Scientist: The target is an SCP2 domain-containing protein from Alphaproteobacteria: MTLRSLADLVNDDVALVRRGRYLSTSFIVGIGKDDWLVTVENGKIADVKTPPPLMASSAFAIRASKSVWDALWKPFPAPGYHDIFAMTKSGEMTIDGDLYPMMANLQYLKDILAAPRGNS

The starting design is an 89-residue minibinder: GKSKKEQLKEVLENKYKEIREMFSKVPKDTFDTLHDVMLFLTDQYDVDSEEGLEKIKLLKEAAGKQFGEDGKEIAKELLKVRDEFVKEN

Predicted starting complex, target first:
Amino acid sequence: MTLRSLADLVNDDVALVRRGRYLSTSFIVGIGKDDWLVTVENGKIADVKTPPPLMASSAFAIRASKSVWDALWKPFPAPGYHDIFAMTKSGEMTIDGDLYPMMANLQYLKDILAAPRGNS
Amino acid sequence: GKSKKEQLKEVLENKYKEIREMFSKVPKDTFDTLHDVMLFLTDQYDVDSEEGLEKIKLLKEAAGKQFGEDGKEIAKELLKVRDEFVKEN
């Protein structure tokens, strides 16, 4: 499972894009040792790169082991793995950097990071 | 001993049912998201830090914009739990 299809999974969902319409940012998704740079422009996924370009900046980073992301992306995740914030509570997922874009777009971030679940 | 962070996290968990019932008409996912983010912020900052308090106040404003007045009120109740804990500890 990868983030390569994220733009396709998100950008055609009009309601989801609308939910994030005030968000324009770049952030890191850390899947084990692999960093992915995700760029959002007004709620659309504008770009997804791995590895991030040299000298790329990001507002914040969300990191977990590959097995934790795989657990989130199962069609029917176990309790505690259904939601990124349940996993930050358990310490299995970390969020670092500028927390305001996350706090201002809670449901949007939950939805886009769960989107690969539908592509299993 | 438990650290003050761990103690506050336990208080927030122990108060879950009480606060949830005050907002029983709010979707459970919305409530749980705000409760979980409050626990996250409690873990990231020292209990009585000015930085932590500022982030919780930002959560309150952000919750209002995303989820309306109910979201703001949920975050406000969670902040009251933190403030009471700080006064007593």
């Amino acid at each position: 499972m990868t983030l390569r299809s994220l733009a396709d999974l998100v950008n055609d969902d009009v309601a989801l894009v609308r939910r994030g319409r005030y968000l324009s940012t770049s952030f890191i998704v850390g899947i084990g040792k692999d960093d992915w740079l995700v760029t959002v422009e007004n709620g659309k996924i504008a770009d997804v790169k791995t590895p991030p370009p040299l000298m790329a900046s990001s507002a914040f980073a969300i990191r977990a082991s590959k097995s934790v992301w795989d657990a989130l992306w199962k069609p029917f995740p176990a309790p505690g793995y259904h939601d990124i914030f349940a996993m930050t509570k358990s310490g299995e997922m970390t969020i670092d950097g500028d927390l305001y874009p996350m706090m201002a777009n809670l449901q949007y971030l939950k939805d886009i990071l769960a989107a690969p679940r539908g592509n299993s | 001993g438990k650290s003050k962070k761990e103690q506050l996290k336990e208080v927030l968990e122990n108060k879950y049912k009480e606060i949830r019932e005050m907002f029983s008409k709010v979707p459970k996912d919305t409530f749980d998201t705000l409760h979980d983010v409050m626990l996250f912020l409690t873990d990231q900052y020292d209990v009585d830090s000015e930085e932590g308090l500022e982030k919780i106040k930002l959560l309150k404003e952000a919750a209002g914009k995303q989820f309306g007045e109910d979201g703001k009120e949920i975050a406000k109740e969670l902040l009251k739990v933190r403030d009471e804990f700080v006064k007593e500890n």

How does it sit?

Colleague: Binder helix 2 lies along target F85, T88, I95, L99, M103 and L106, with binder D29 and D36 forming salt bridges to target K110 and K89. Helix 3 meets the target from Y100 to L106. All structures and binding effects here are computed and still need experimental testing.

Scientist: Taking that as the template, the best design so far, what does D29->N + T33->E + Y45->V do?

Colleague: Predicted affinity is much lower. In helix 2, D29 and T33 both engage target K110, while loop residue Y45 only grazes target L99. Neutralizing D29 may cost its salt bridge, but the variant has no reliable placement to inspect.

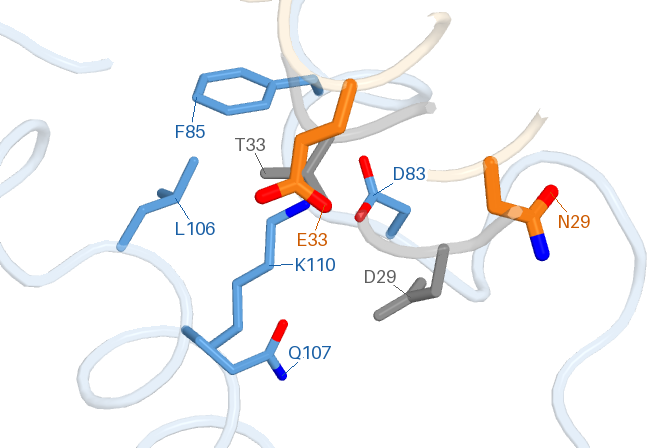
T33->E and D29->N near target D83, F85, L106 and K110, with old side chains gray, new ones orange and target residues blue. The close-ups each come from a single predicted structure, whose polar contacts are dashed; the description keeps to bonds found in a majority of the models.

Scientist: What about Q7->K + K72->E?

Colleague: The pair is predicted to be tolerated, with essentially no change. These positions, in helices 1 and 4, make no lasting target contact before or after. The template stays.

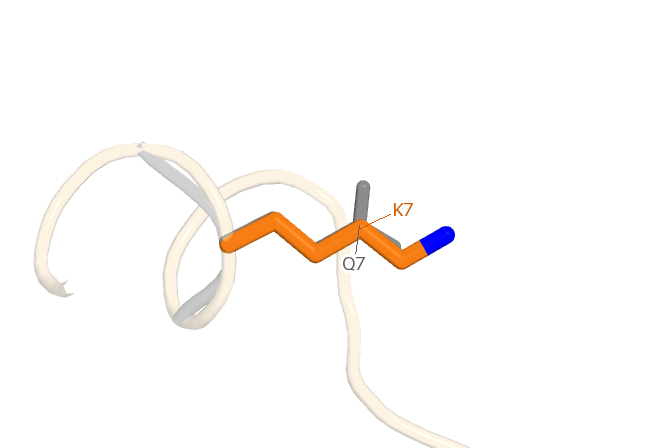
Q7->K, with no target residue near enough to draw.

Scientist: And D36->E + Q66->F?

Colleague: A large predicted loss, with the binding mode unresolved. D36 pairs with target K89, and helix 3's Q66 hydrogen-bonds to the target backbone from M103 to L106. Phenylalanine's ring cannot make those bonds, though the longer acid could also be responsible.

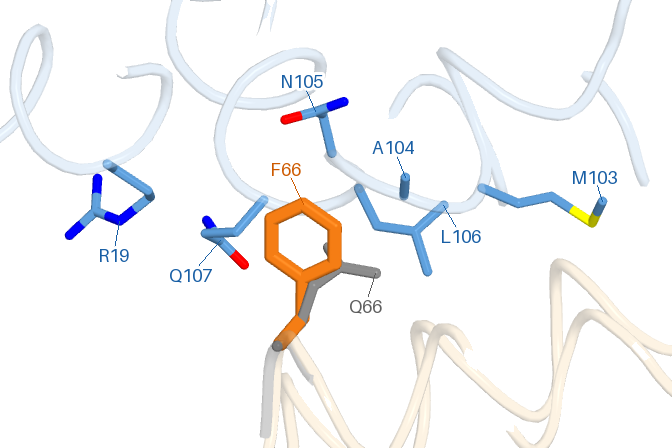
Q66->F overlaid on the template's pose, near target R19 and M103 to Q107.

Scientist: How does E13->Q + L59->I fare?

Colleague: It is predicted to be very damaging. E13, in helix 1, brushes target K89, and L59, in helix 3, rests against target M103. Lost charge or altered branching might matter, but no dependable complex emerges to show which.

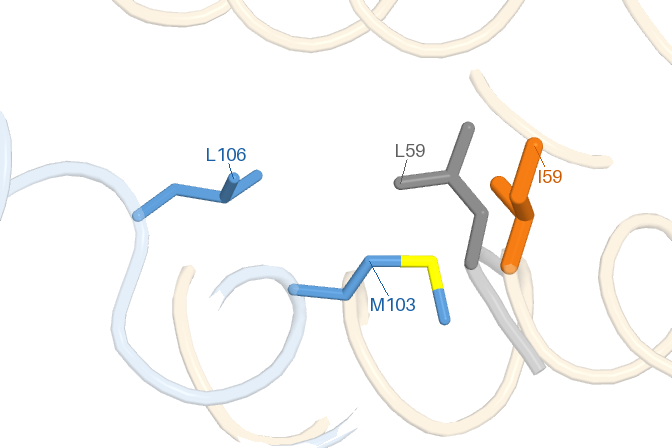
L59->I beside target M103 and L106.

Scientist: What happens with L34->Y + Q66->V?

Colleague: Predicted affinity is far lower, and the placement uncertain. Tyrosine adds bulk where helix 2's L34 just reaches target L106, while valine gives up Q66's side-chain hydrogen bonding. Either could contribute.

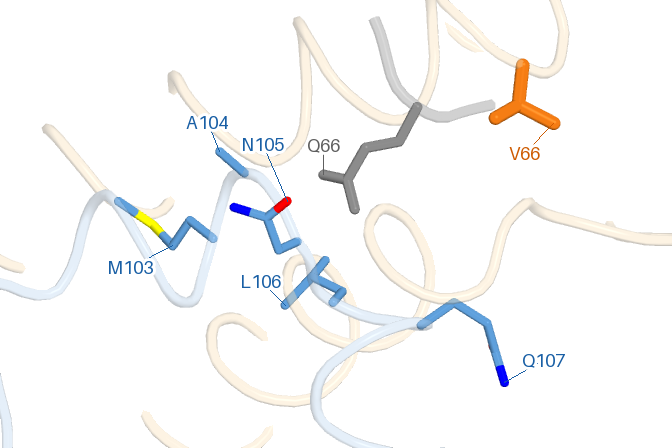
Q66->V overlaid on the template's pose, near target M103 to Q107.

Scientist: And F40->L + L41->F + L58->W?

Colleague: That is a large predicted loss, without a trustworthy pose. Helix 2's F40 contacts target T88, I95 and L99, and L41 meets M103; helix 3's L58 meets Y100. All three remain hydrophobic, so shape may be the problem.

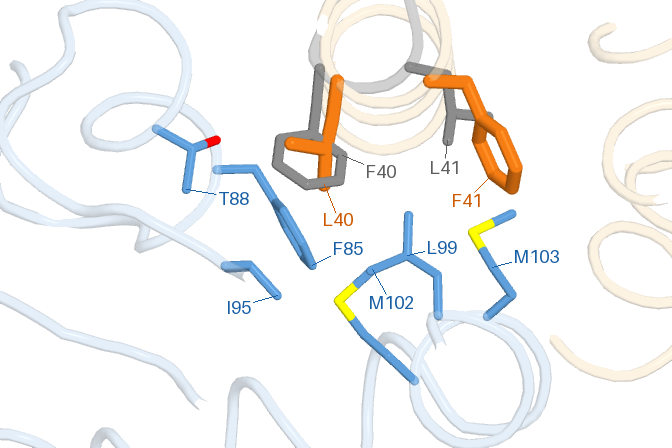
F40->L and L41->F among target F85, T88, I95, L99 and M103.

Scientist: What of T33->A + Q66->N?

Colleague: The combination is predicted to be strongly damaging. Alanine cannot keep T33's hydrogen bond to target K110, and offers less surface to target F85 and L106. Asparagine shortens Q66's reach. With the docking unclear, their effects can't be separated.

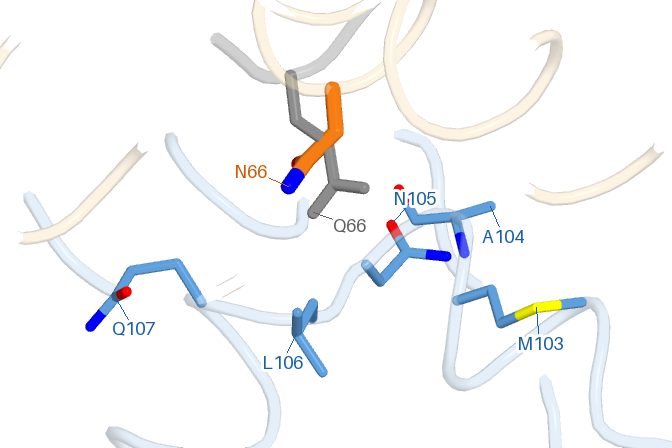
Q66->N beside target M103 to Q107.

Scientist: How about V37->F + L41->Y?

Colleague: Predicted affinity is much lower. In helix 2, V37 nestles against target F85 and L106, and L41 against target M103. Rings may crowd this patch, though no credible pose confirms that.

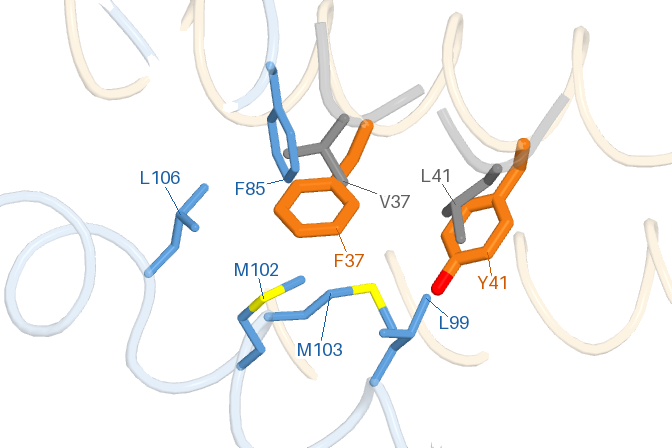
V37->F and L41->Y facing target F85, L99, M103 and L106.

Scientist: And F40->A + L59->Q?

Colleague: This gives a large predicted loss and no settled placement. Alanine removes the ring lying against target I95 and L99, and glutamine puts a polar group by target M103. Both plausibly reduce hydrophobic burial.

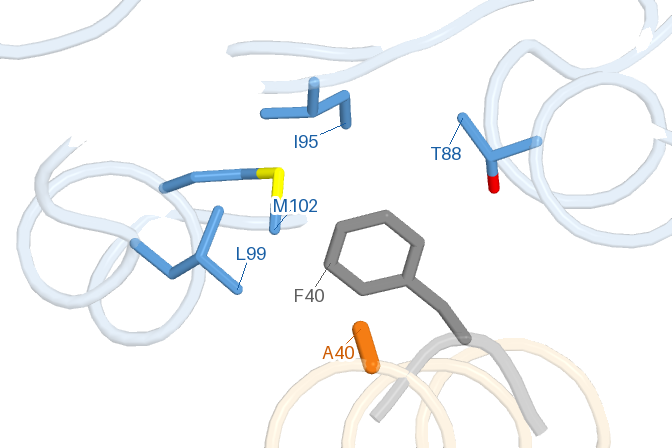
F40->A near target T88, I95, L99 and M102.

Scientist: What does Q44->K + Q66->E do?

Colleague: Predicted affinity is higher. In helix 2, Q44 hardly reaches target I95, whereas K44 hydrogen-bonds to its backbone, forms a salt bridge with target D96 and lies against L99. E66 shifts its hydrogen bonds to the target backbone at N105, L106 and Q107. Binder F40 and L41 lose contact with L99 and M103, respectively, but the new polar contacts may outweigh that. Both replacements enter the template.

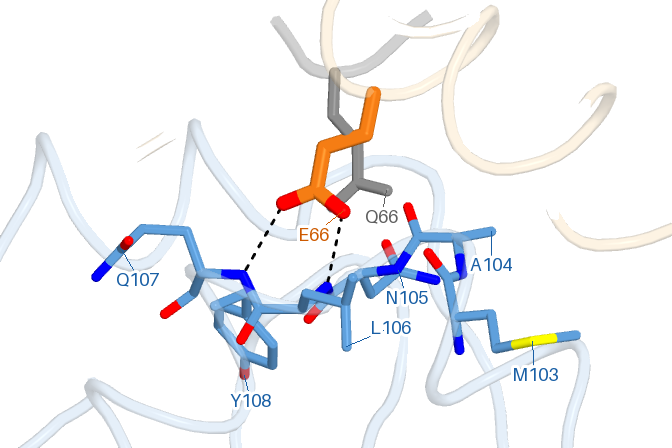
Q66->E beside target M103 to Y108.

Scientist: From there, what about L39->F + L58->F + E66->D?

Colleague: That is predicted to be advantageous, and becomes the template. In helix 2, F39 leans on target K89, which leucine only skimmed. F58 extends its contact from target Y100 to M103 and A104. The shorter D66 bonds to the target backbone at L106 and Q107 and gains a salt bridge with target R19. Binder F40 and L41 regain L99 and M103, though F40 leaves T88. Broader packing and charge pairing may share the credit.

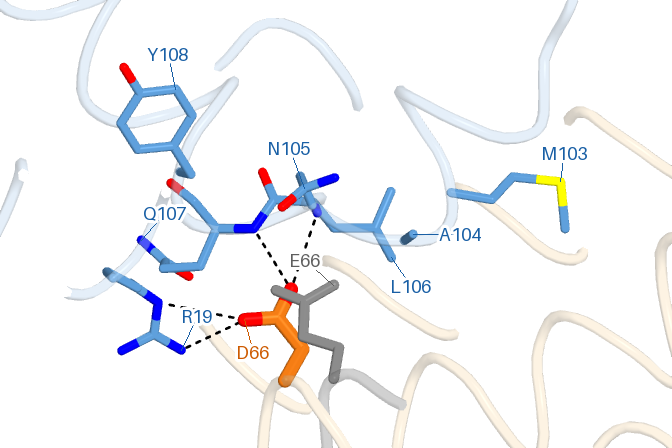
E66->D near target R19 and M103 to Y108.

Scientist: And E54->K + A62->S?

Colleague: Predicted affinity is about the same, so the template stays. In helix 3, K54 drops a marginal contact with target Y100, while S62 settles against target Y100 and M103. Binder D29 loses its salt bridge to K110, perhaps offset by contacts gained elsewhere.

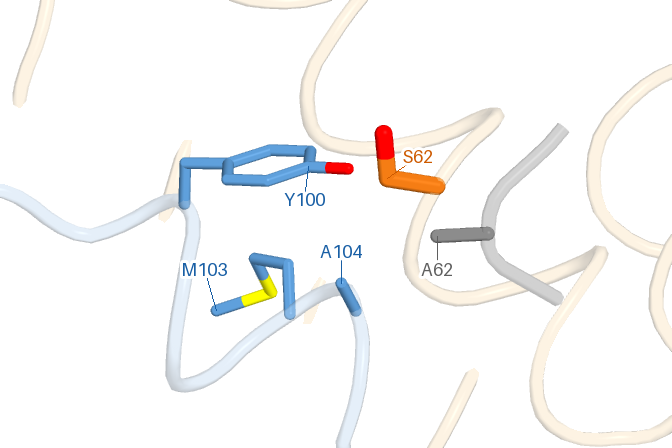
A62->S near target Y100, M103 and A104.

Scientist: What about E54->N + L59->G?

Colleague: A large predicted loss follows, with no reliable pose. E54 has little contact to lose, so I suspect glycine, which removes the side chain meeting target M103 and tends to destabilize helices.

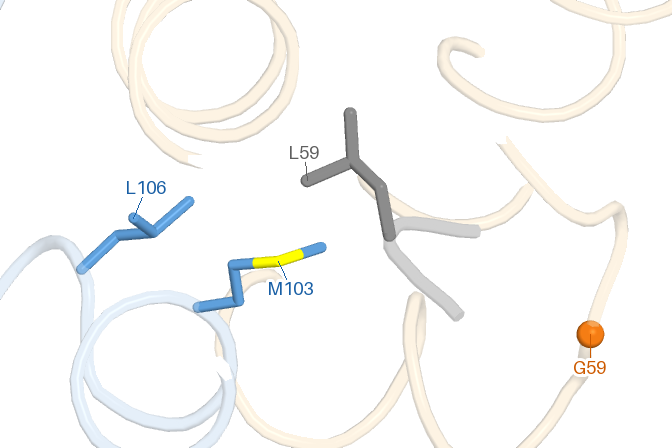
L59->G overlaid on the template's pose, near target M103 and L106.

Scientist: How does E13->D + D29->L come out?

Colleague: It is predicted to be very damaging. D13 keeps the salt bridge that E13 now makes with target K89. L29 trades pairing with target K110 for contact with the acidic D83, a poor partner for leucine. Binder D36 also loses its bridge to K89, so the cause may be spread out.

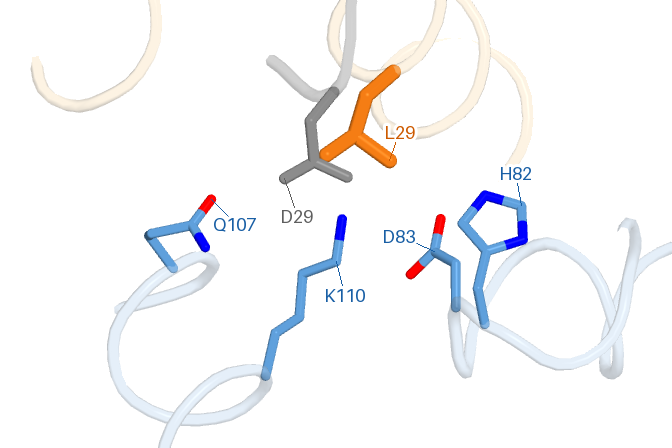
D29->L near target H82, D83, Q107 and K110.

Scientist: And T33->E + F40->V + L41->I?

Colleague: Predicted affinity is far lower. E33 forms a salt bridge with target K110, but D29's disappears, and positions 33 and 37 both lose target L106. V40 touches target T88 instead of I95 and L99, while I41 retains M103. Lost hydrophobic contact is a likely explanation.

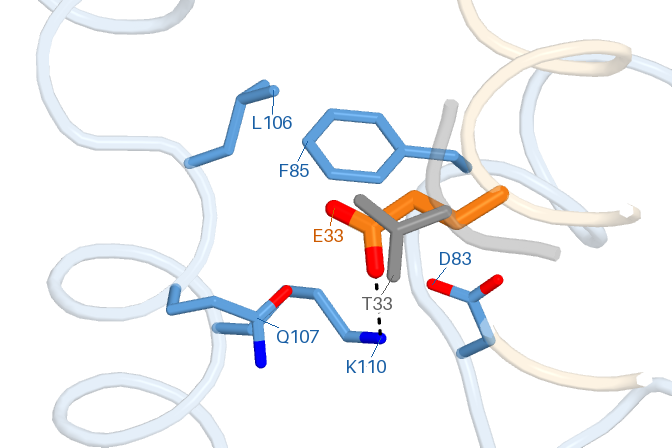
T33->E near target D83, F85, L106 and K110.

Scientist: What about K55->M + D66->I + F67->Y?

Colleague: These helix 3 replacements are predicted to be tolerated, with no clear change, and aren't kept. M55 adds target L99 to its contacts with Y100 and M103. I66 exchanges the R19 salt bridge and backbone bonds for packing along target A104 to L106. Y67 loses L106 but hydrogen-bonds to Q107. The trades may balance, so an acid at 66 isn't indispensable.

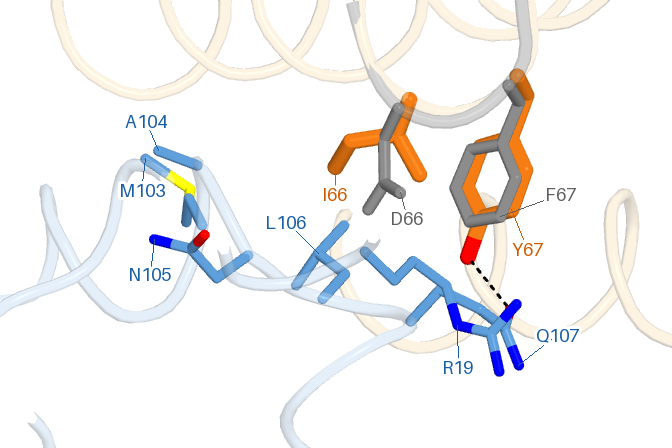
D66->I and F67->Y near target R19 and M103 to Q107.

Scientist: And K44->D + K55->R?

Colleague: That brings a large predicted loss. D44 forfeits the bonds to target I95 and D96, and its negative charge probably suits the D96 neighborhood poorly. R55 keeps target M103 but loses Y100, which may contribute.

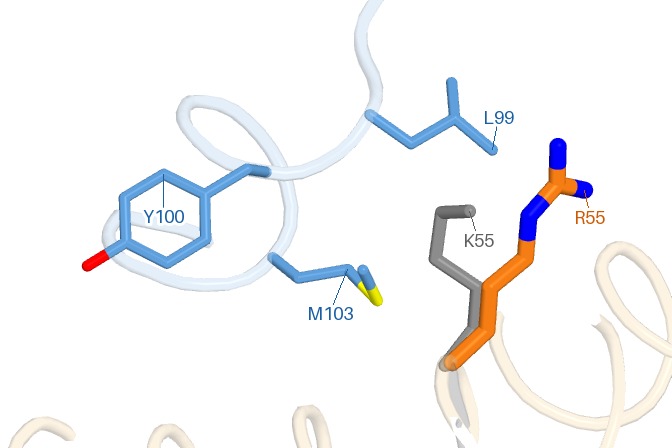
K55->R near target L99, Y100 and M103.

Scientist: Which design is best overall?

Colleague: The template carrying L39->F + Q44->K + L58->F + Q66->D, with predicted affinity far higher than the start's and a confidently modelled interface: GKSKKEQLKEVLENKYKEIREMFSKVPKDTFDTLHDVMFFLTDKYDVDSEEGLEKIKFLKEAAGKDFGEDGKEIAKELLKVRDEFVKEN

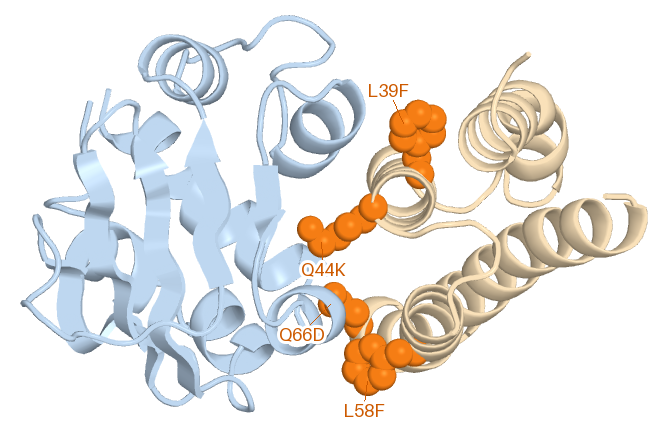
The final complex, target pale blue and binder pale orange, with side chains that differ from the start as orange spheres.

Scientist: So what does this target want from a binder?

Colleague: The predictions favor a fitted hydrophobic center: binder T33 and V37 against target F85 and L106, F40 against I95 and L99, L41 and L59 against M103, and F58 across Y100 to A104. Around it they favor complementary charges: binder D29 for target K110, E13 and D36 for K89 with F39 alongside, and K44 for D96. Aspartate at 66 suits target R19 and the nearby backbone, though isoleucine is tolerated alongside other changes.

They argue against shrinking F40, replacing L59, putting rings at 37 and 41, neutralizing D29, or placing an acid at 33 or 44. Since every variant combines replacements, these preferences remain inferences.